Side-chain changes in a minibinder against the mannose-specific PTS component EIIAB

The target is the EIIAB component of the mannose-specific phosphotransferase system (PTS) from Pasteurellaceae, possibly a single domain of it. The site is a largely helical surface on which hydrophobic side chains lie among glutamates and glutamines.

Target sequence: MTTLIVSGHGHFATGLQSALEQIIGQYPKVAFFDFDDKQTTPEQLRQNIEQYLKTEQESAVLFCCDILGGTPFRQCAMIAQQFERAEVIVGTNLQMLIETIMAKDELEFFELVTQALTSANQGITTLSAQQKAKRTARAEDDGI

Starting 64-residue minibinder: SFREAVESGAPPKVIRRAESGMARRAARPVKRAIDSGEMSDEHVRIAETIYDALIQRAKRLAAQ

In silico complex, binder last:
């Protein structure tokens, strides 16, 4: 079973939590940690996440952070070293979180990480691309 | 499995078929949520968009 940790600058994590919970409700083993550098040091952020994870020793951990190289990313990378199955994704968006949270008990850890990256990229699209995809889908068989 | 196919360097077609299965499995909980009757119309529309994208991806991967 995979635990999801979301962390980012300012209200990135709790802002996404607000939108996410409105759409799909609350899920177990999903936690959100904001990094507001006026209120939390990098070390305090890491310690807060580690404290949450103390009971998750046998779980896989997927960290979903806002941006590559930032404090949330760096602290989560340090924690990830403590787990046999862990990964840090950056560039987290709402579609990625919705799909990943809902699938985390259906996919094994390596599959979940791969699907999460796909979900994130599918969530970055345009109106024009969606109109084209609709035309292509009408032209194709409705089976696999 | 997808992990085994990737780690063994399987042909791209084998990897694409494994990814197709992953997308279908990821779609199941989305479908269950839609069918639950517990979501608002707006949230159902969002979930249906997600479901359709997962299924469309599975179909494209299987056809390649």
């Amino acid at each position: 079973m995979t635990t999801l940790i979301v962390s980012g600058h300012g209200h990135f994590a709790t802002g996404l939590q607000s939108a996410l919970e409105q759409i799909i409700g609350q899920y177990p083993k999903v936690a959100f940690f904001d990094f507001d550098d006026k209120q939390t040091t990098p070390e305090q952020l890491r310690q807060n996440i580690e404290q949450y994870l103390k009971t998750e020793q046998e779980s896989a951990v997927l960290f979903c952070c806002d941006i590559l190289g930032g404090t949330p990313f760096r602290q989560c990378a340090m924690i990830a070293q403590q787990f046999e199955r862990a990964e840090v994704i950056v560039g987290t968006n709402l579609q990625m979180l919705i799909e990943t949270i809902m699938a985390k008990d259906e996919l094994e850890f390596f599959e979940l990480v791969t699907q999460a990256l796909t979900s994130a990229n599918q969530g970055i699209t345009t109106l024009s691309a969606q109109q084209k995809a609709k035309r292509t889908a009408r032209a194709e068989d409705d089976g696999i | 499995s997808f992990r085994e196919a990737v780690e063994s360097g399987a042909p791209p077609k084998v990897i694409r078929r494994a990814e197709s299965g992953m997308a279908r499995r990821a779609a199941r909980p989305v479908k269950r949520a839609i069918d639950s009757g517990e979501m608002s119309d707006e949230h159902v529309r969002i979930a249906e968009t997600i479901y359709d994208a997962l299924i469309q991806r599975a179909k494209r991967l299987a056809a390649q």

The binder's first helix rests against target Phe110, Glu111 and Thr114, and its second covers target residues from Met102 to Thr114. Its third meets target Gln22, Ile23, Ile98, Glu99 and Thr118. All structures and shifts in binding described here come from computation, not measurement. Each variant is built on and compared with the current lead, initially the starting design.

Variant 1. Gln56Ile, in helix 3, leaves predicted affinity about the same. Neither the polar glutamine nor the hydrophobic isoleucine keeps a steady contact with the target, which probably explains the indifference. The change is not kept.

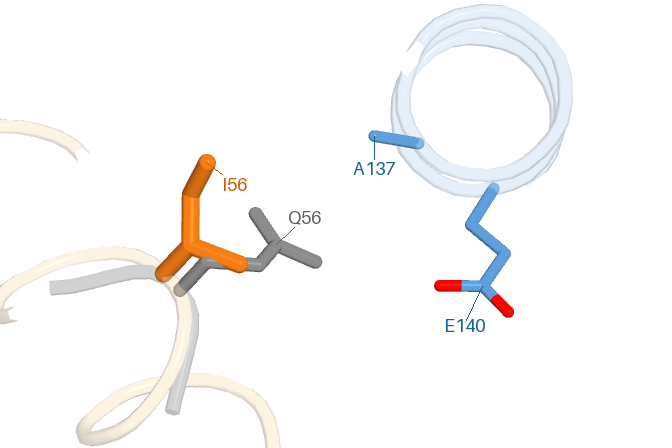
Gln56Ile near target Ala137 and Glu140, with the old side chain gray, the new one orange and target residues blue, as in every close-up. In every panel, a dashed line is a polar contact in that particular model; the text counts only contacts that most of the models share.

Variant 2. Val30Lys with Met39Gln gives a predicted loss. In the current lead, Val30 in helix 2 packs against target Met102, while the loop residue Met39 grazes target Ile23. The variant cannot be placed reliably on the target. Polar groups may be poorly suited to these hydrophobic neighbours, though the two effects cannot be separated.

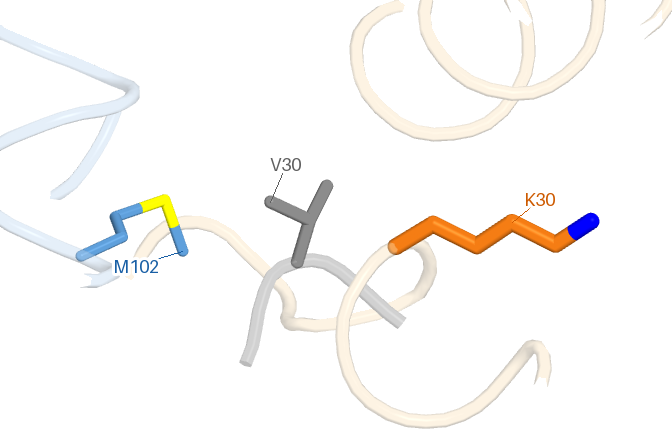
Val30Lys beside target Met102, with the variant overlaid on the earlier design's pose.

Variant 3. Predicted affinity falls with Met39Val and Lys59Leu. Binder Met39 has only a marginal contact with target Ile23, and Lys59 in helix 3 has no steady partner. The variant has no dependable pose, and these sparse contacts do not explain the loss.

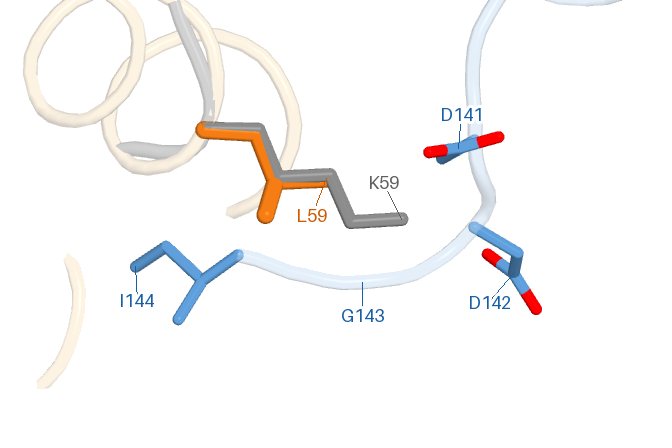
Lys59Leu near target Asp141, Asp142, Gly143 and Ile144, overlaid on the earlier pose.

Variant 4. The modelled interface deteriorates with Met22Gln and Ile46Val. Met22 in helix 2 lies against target Glu111 and Thr114, and Ile46 in helix 3 against target Ile23. Glutamine is more polar than methionine and valine is shorter than isoleucine, so either could weaken packing, although their new positions are uncertain.

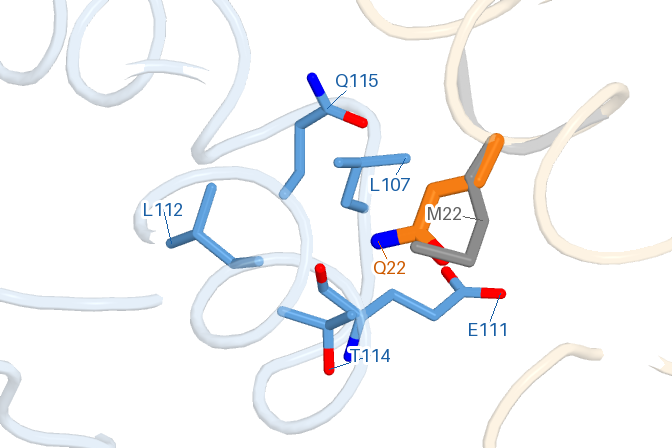
Met22Gln among target Leu107, Glu111, Thr114 and Gln115, overlaid on the earlier pose.

Variant 5. Arg24Phe with Gln56Tyr makes no appreciable difference to predicted affinity. Position 24 in helix 2 has no lasting target contact with either side chain. Binder Tyr56 gains a hydrogen bond to target Glu140, while binder Ile50 loses its packing on target Ile98. The two may offset each other, and neither change is carried forward.

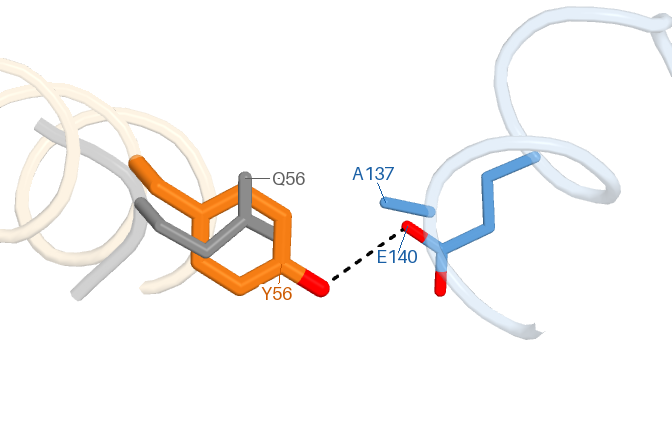
Gln56Tyr with target Ala137 and Glu140.

Variant 6. A predicted loss follows Arg25Pro and Ala58Glu. Arg25 in helix 2 packs against target Leu107 and forms a salt bridge with target Glu111, whereas Ala58 in helix 3 has no steady contact. No reliable pose emerges. Proline removes the positive charge and tends to disrupt helices, making it a plausible but unisolated cause.

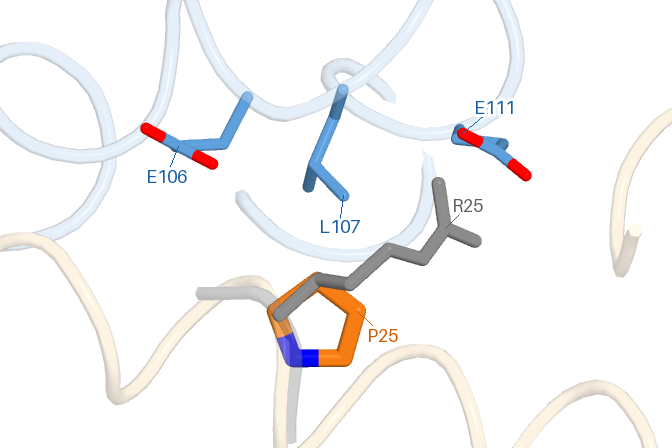
Arg25Pro with target Glu106, Leu107 and Glu111, overlaid on the earlier pose.

Variant 7. With Arg32Met and Ala33Glu, both in helix 2, predicted affinity falls. Binder Arg32 pairs with target Glu106, and binder Ala33 brushes target Met102. The variant's placement is uncertain, but it removes a salt-bridging group and adds an acid near an already acidic surface. Either could be costly.

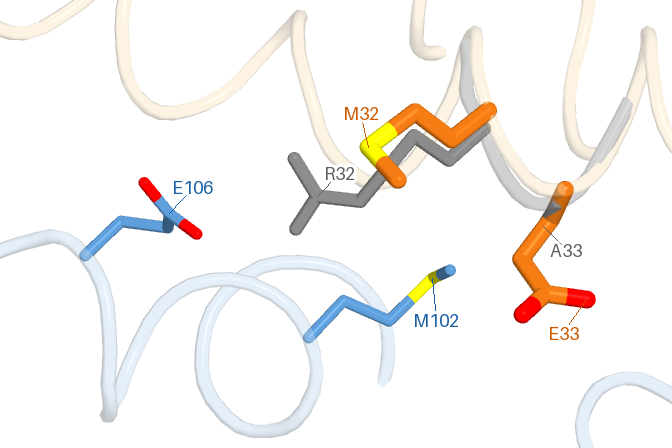
Arg32Met and Ala33Glu with target Met102 and Glu106, overlaid on the earlier pose.

Variant 8. Glu19Asp, in helix 2, produces a predicted loss. The glutamate only skims target Thr114, and the aspartate variant has no well-defined pose. Aspartate keeps the charge and is merely a methylene shorter. The contact explains little, though aspartate's lower helix propensity may contribute.

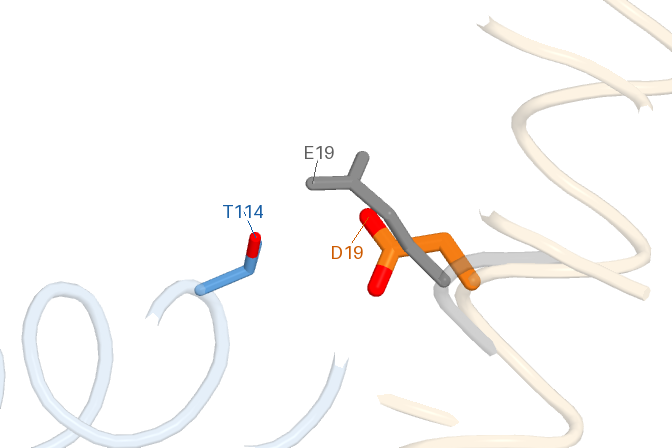
Glu19Asp beside target Thr114.

Variant 9. Arg3Pro and Ser20Thr cause the modelled interface to deteriorate. Arg3 in helix 1 rests on target Phe110, while Ser20 in helix 2 has no persistent partner. The new contacts cannot be assigned with confidence. Proline could forfeit that packing or distort the start of the helix, but a cost from the branched threonine is also possible.

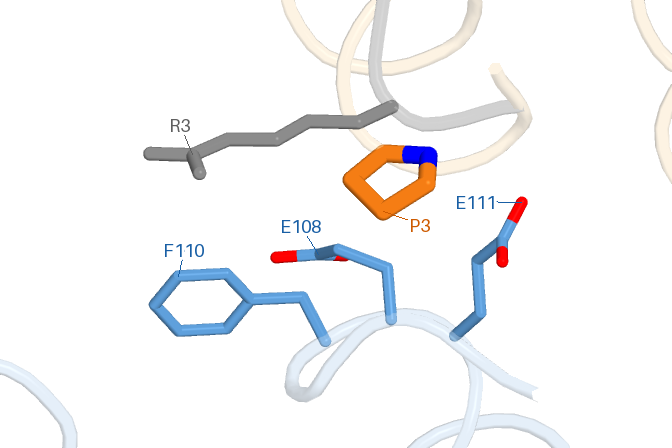
Arg3Pro with target Glu108, Phe110 and Glu111.

Variant 10. Predicted affinity falls when Ala23Tyr and Pro29Tyr are combined in helix 2. Binder Ala23 lightly touches target Gln115, and binder Pro29 fits against target Met102 and Glu106. The variant finds no convincing placement, perhaps because an aromatic ring is too bulky for one or both positions.

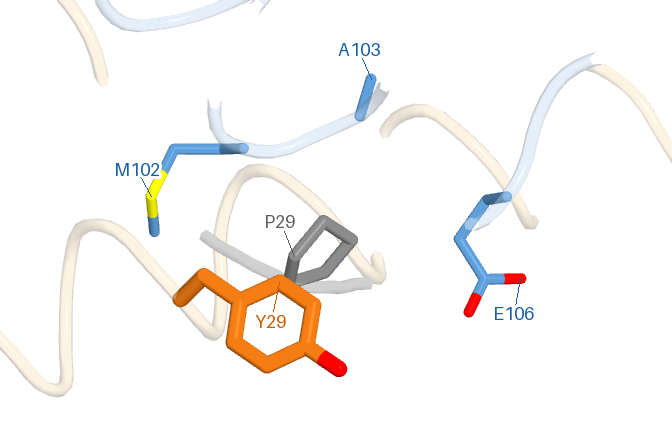
Pro29Tyr with target Met102, Ala103 and Glu106.

Variant 11. His43Gln with Ala53Gln, both in helix 3, gives a predicted gain. Binder Gln43 keeps the histidine's hydrogen bond to the backbone of target Gln22 and its packing on target Ile23, but no longer packs against Gln22. Where Ala53 has no steady contact, binder Gln53 hydrogen-bonds to target Gln95 and lies against target Gln122. The longer amide's reach toward polar partners is a plausible explanation, although neither change is tested alone. Both enter the current lead.

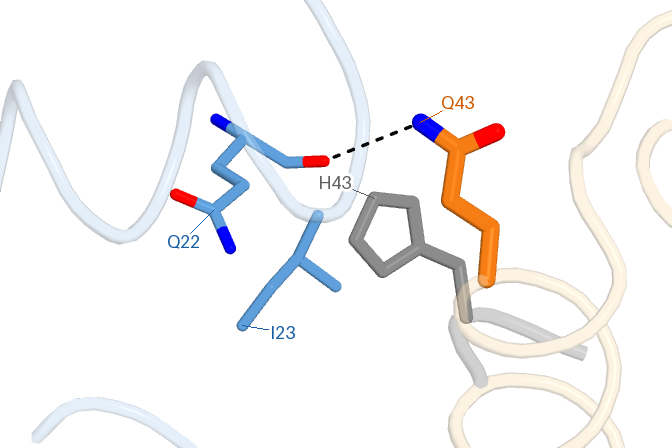
His43Gln with target Gln22 and Ile23.

Variant 12. The modelled interface deteriorates with Glu19Tyr. Binder Glu19 again makes only glancing contact with target Thr114, and the variant's pose is unresolved. Both a shorter acid and a large aromatic fare worse here. Glutamate's stronger helix preference would fit both results, which the contacts alone do not explain.

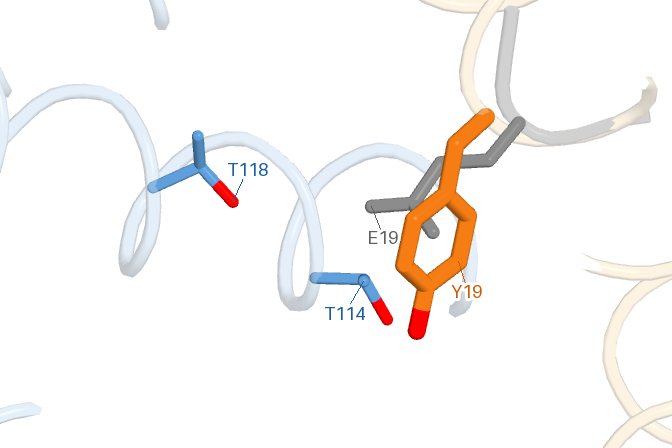
Glu19Tyr with target Thr114 and Thr118.

Variant 13. Predicted affinity holds roughly steady with Ala23Ser. Alanine and serine each just reach target Gln115 from helix 2, so the added hydroxyl appears to be tolerated without contributing. The current lead retains alanine.

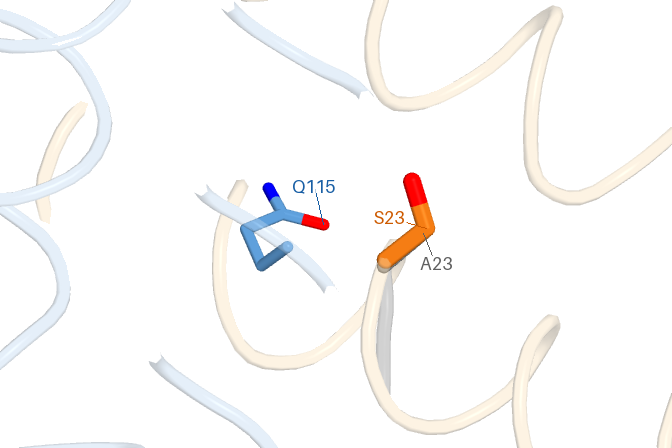
Ala23Ser beside target Gln115.

Variant 14. Ala47Leu, in helix 3, brings a large predicted gain. Alanine has no steady target contact, whereas leucine lightly touches target Ile24, Ile98 and Met102. The longer aliphatic side chain may fill space over this hydrophobic patch and shield it from water, though such light contacts only partly account for the size of the effect. The change is carried forward.

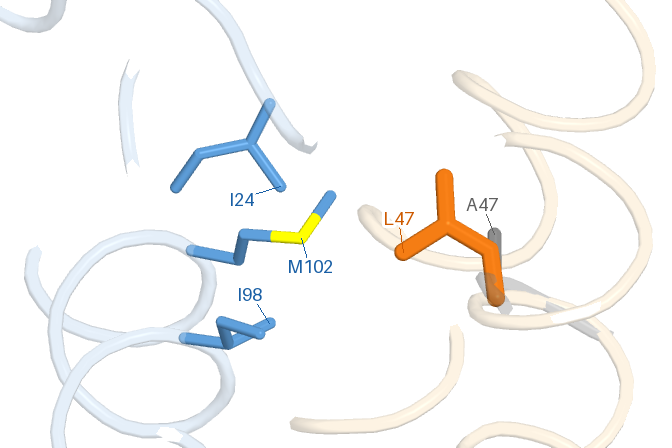
Ala47Leu with target Ile24, Ile98 and Met102.

Variant 15. Arg25Tyr and Arg32Asn result in a predicted loss. In the current lead, binder Arg25 hydrogen-bonds to the backbone of target Glu106, packs against target Leu107 and pairs with target Glu111. Tyrosine merely grazes Glu106 and Leu107. Binder Asn32 gives up the arginine's salt bridge to target Glu106 and finds no replacement. Together with variants 6 and 7, this suggests that helix 2 benefits from long, positive side chains, although neither arginine is changed alone.

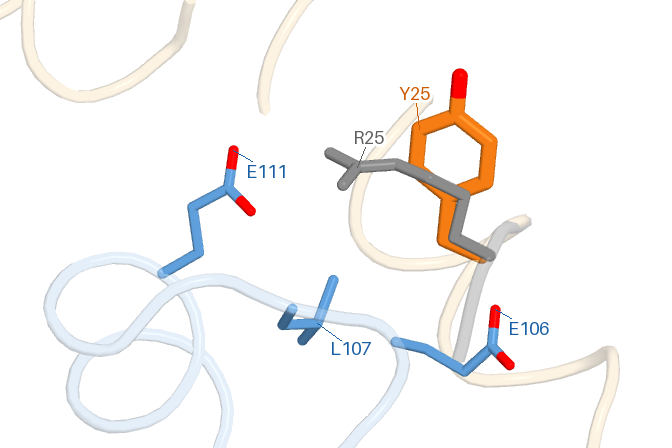
Arg25Tyr with target Glu106, Leu107 and Glu111.

Variant 16. Ser8Arg, in helix 1, is essentially neutral for predicted affinity. Neither residue engages the target steadily, so extra positive charge seems to offer little without a partner. Serine stays.

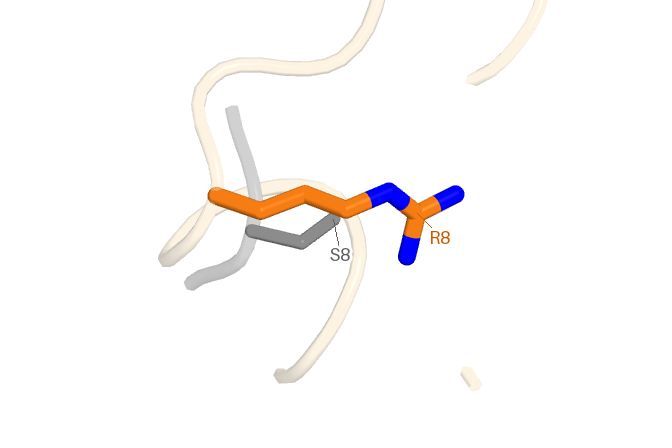
Ser8Arg, with no target residue close enough to be drawn.

Variant 17. Predicted affinity falls sharply with Val30Glu and Arg57Ile. Binder Val30 sits against target Met102. Arg57 in helix 3 forms a salt bridge with target Glu99, packs against target Thr118 and hydrogen-bonds to target Gln122. The variant lacks a trustworthy pose, but isoleucine can supply neither polar interaction, and glutamate would bring charge to a hydrophobic contact. Either change or both may be responsible.

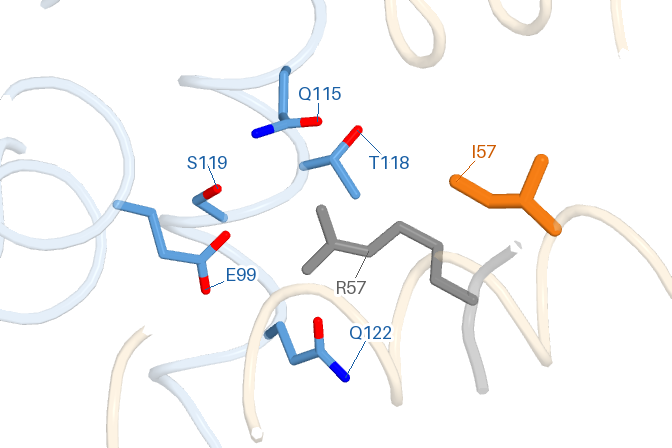
Arg57Ile with target Glu99, Thr118 and Gln122, overlaid on the earlier pose.

Variant 18. With Phe2Tyr and Arg3Glu in helix 1, the modelled interface improves. Binder Tyr2 preserves the aromatic packing on target Phe110, Glu111 and Thr114. Binder Glu3 still rests on target Phe110 and adds a salt bridge to target Arg85, on a strand. Elsewhere, binder Met22 gains packing on target Leu107, and the backbone of binder Ala23 gains a hydrogen bond to target Gln115. The charge reversal may help, but its share is not isolated. Both changes are kept.

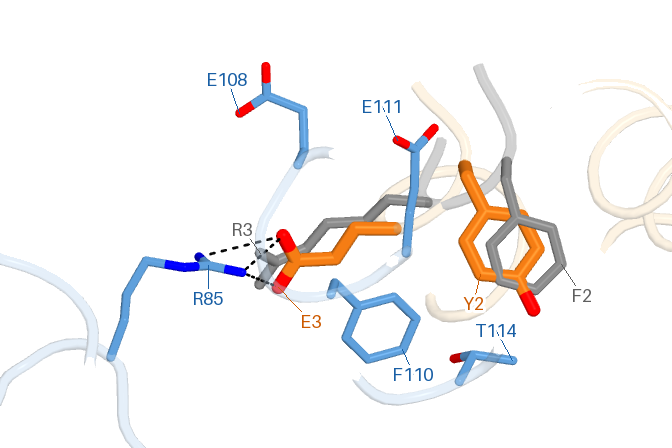
Phe2Tyr and Arg3Glu with target Arg85, Phe110, Glu111 and Thr114.

Variant 18 is the best design overall, with a confidently modelled interface and a large predicted gain over the start. It carries Phe2Tyr, Arg3Glu, His43Gln, Ala47Leu and Ala53Gln.

Final sequence: SYEEAVESGAPPKVIRRAESGMARRAARPVKRAIDSGEMSDEQVRILETIYDQLIQRAKRLAAQ

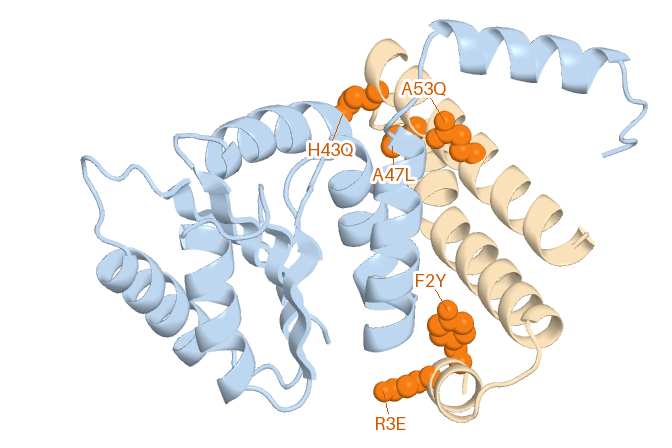
The whole final complex, with the target pale blue, the binder pale orange and side chains that differ from the start as orange spheres.

The predictions favor a binder that covers the target's hydrophobic patches and matches the polar groups around them. Leucine at binder position 47, facing target Ile24, Ile98 and Met102, has the clearest individual support. Nonpolar binder residues Met22, Pro29, Val30, Ile46 and Ile50 supply further packing, while an aromatic at position 2 and Val6 cover target Phe110.

Around this packing, the favored pattern has arginines at binder positions 25, 32 and 57, opposite target Glu111, Glu106 and Glu99 respectively, with binder Arg28 also reaching Glu106. It includes an acid at position 3 for target Arg85, glutamine at 43 for the backbone of target Gln22 and Ile23, and glutamine at 53 for target Gln95. Most of these preferences rest on paired changes.

The predictions disfavor replacing binder Glu19 with aspartate or tyrosine. They also disfavor variants that put charge at position 30, remove the arginines at 25, 32 or 57, introduce proline at 3 or 25, or place tyrosines at 23 and 29 together. The changes tried at positions 8, 24 and 56 offer no clear predicted benefit.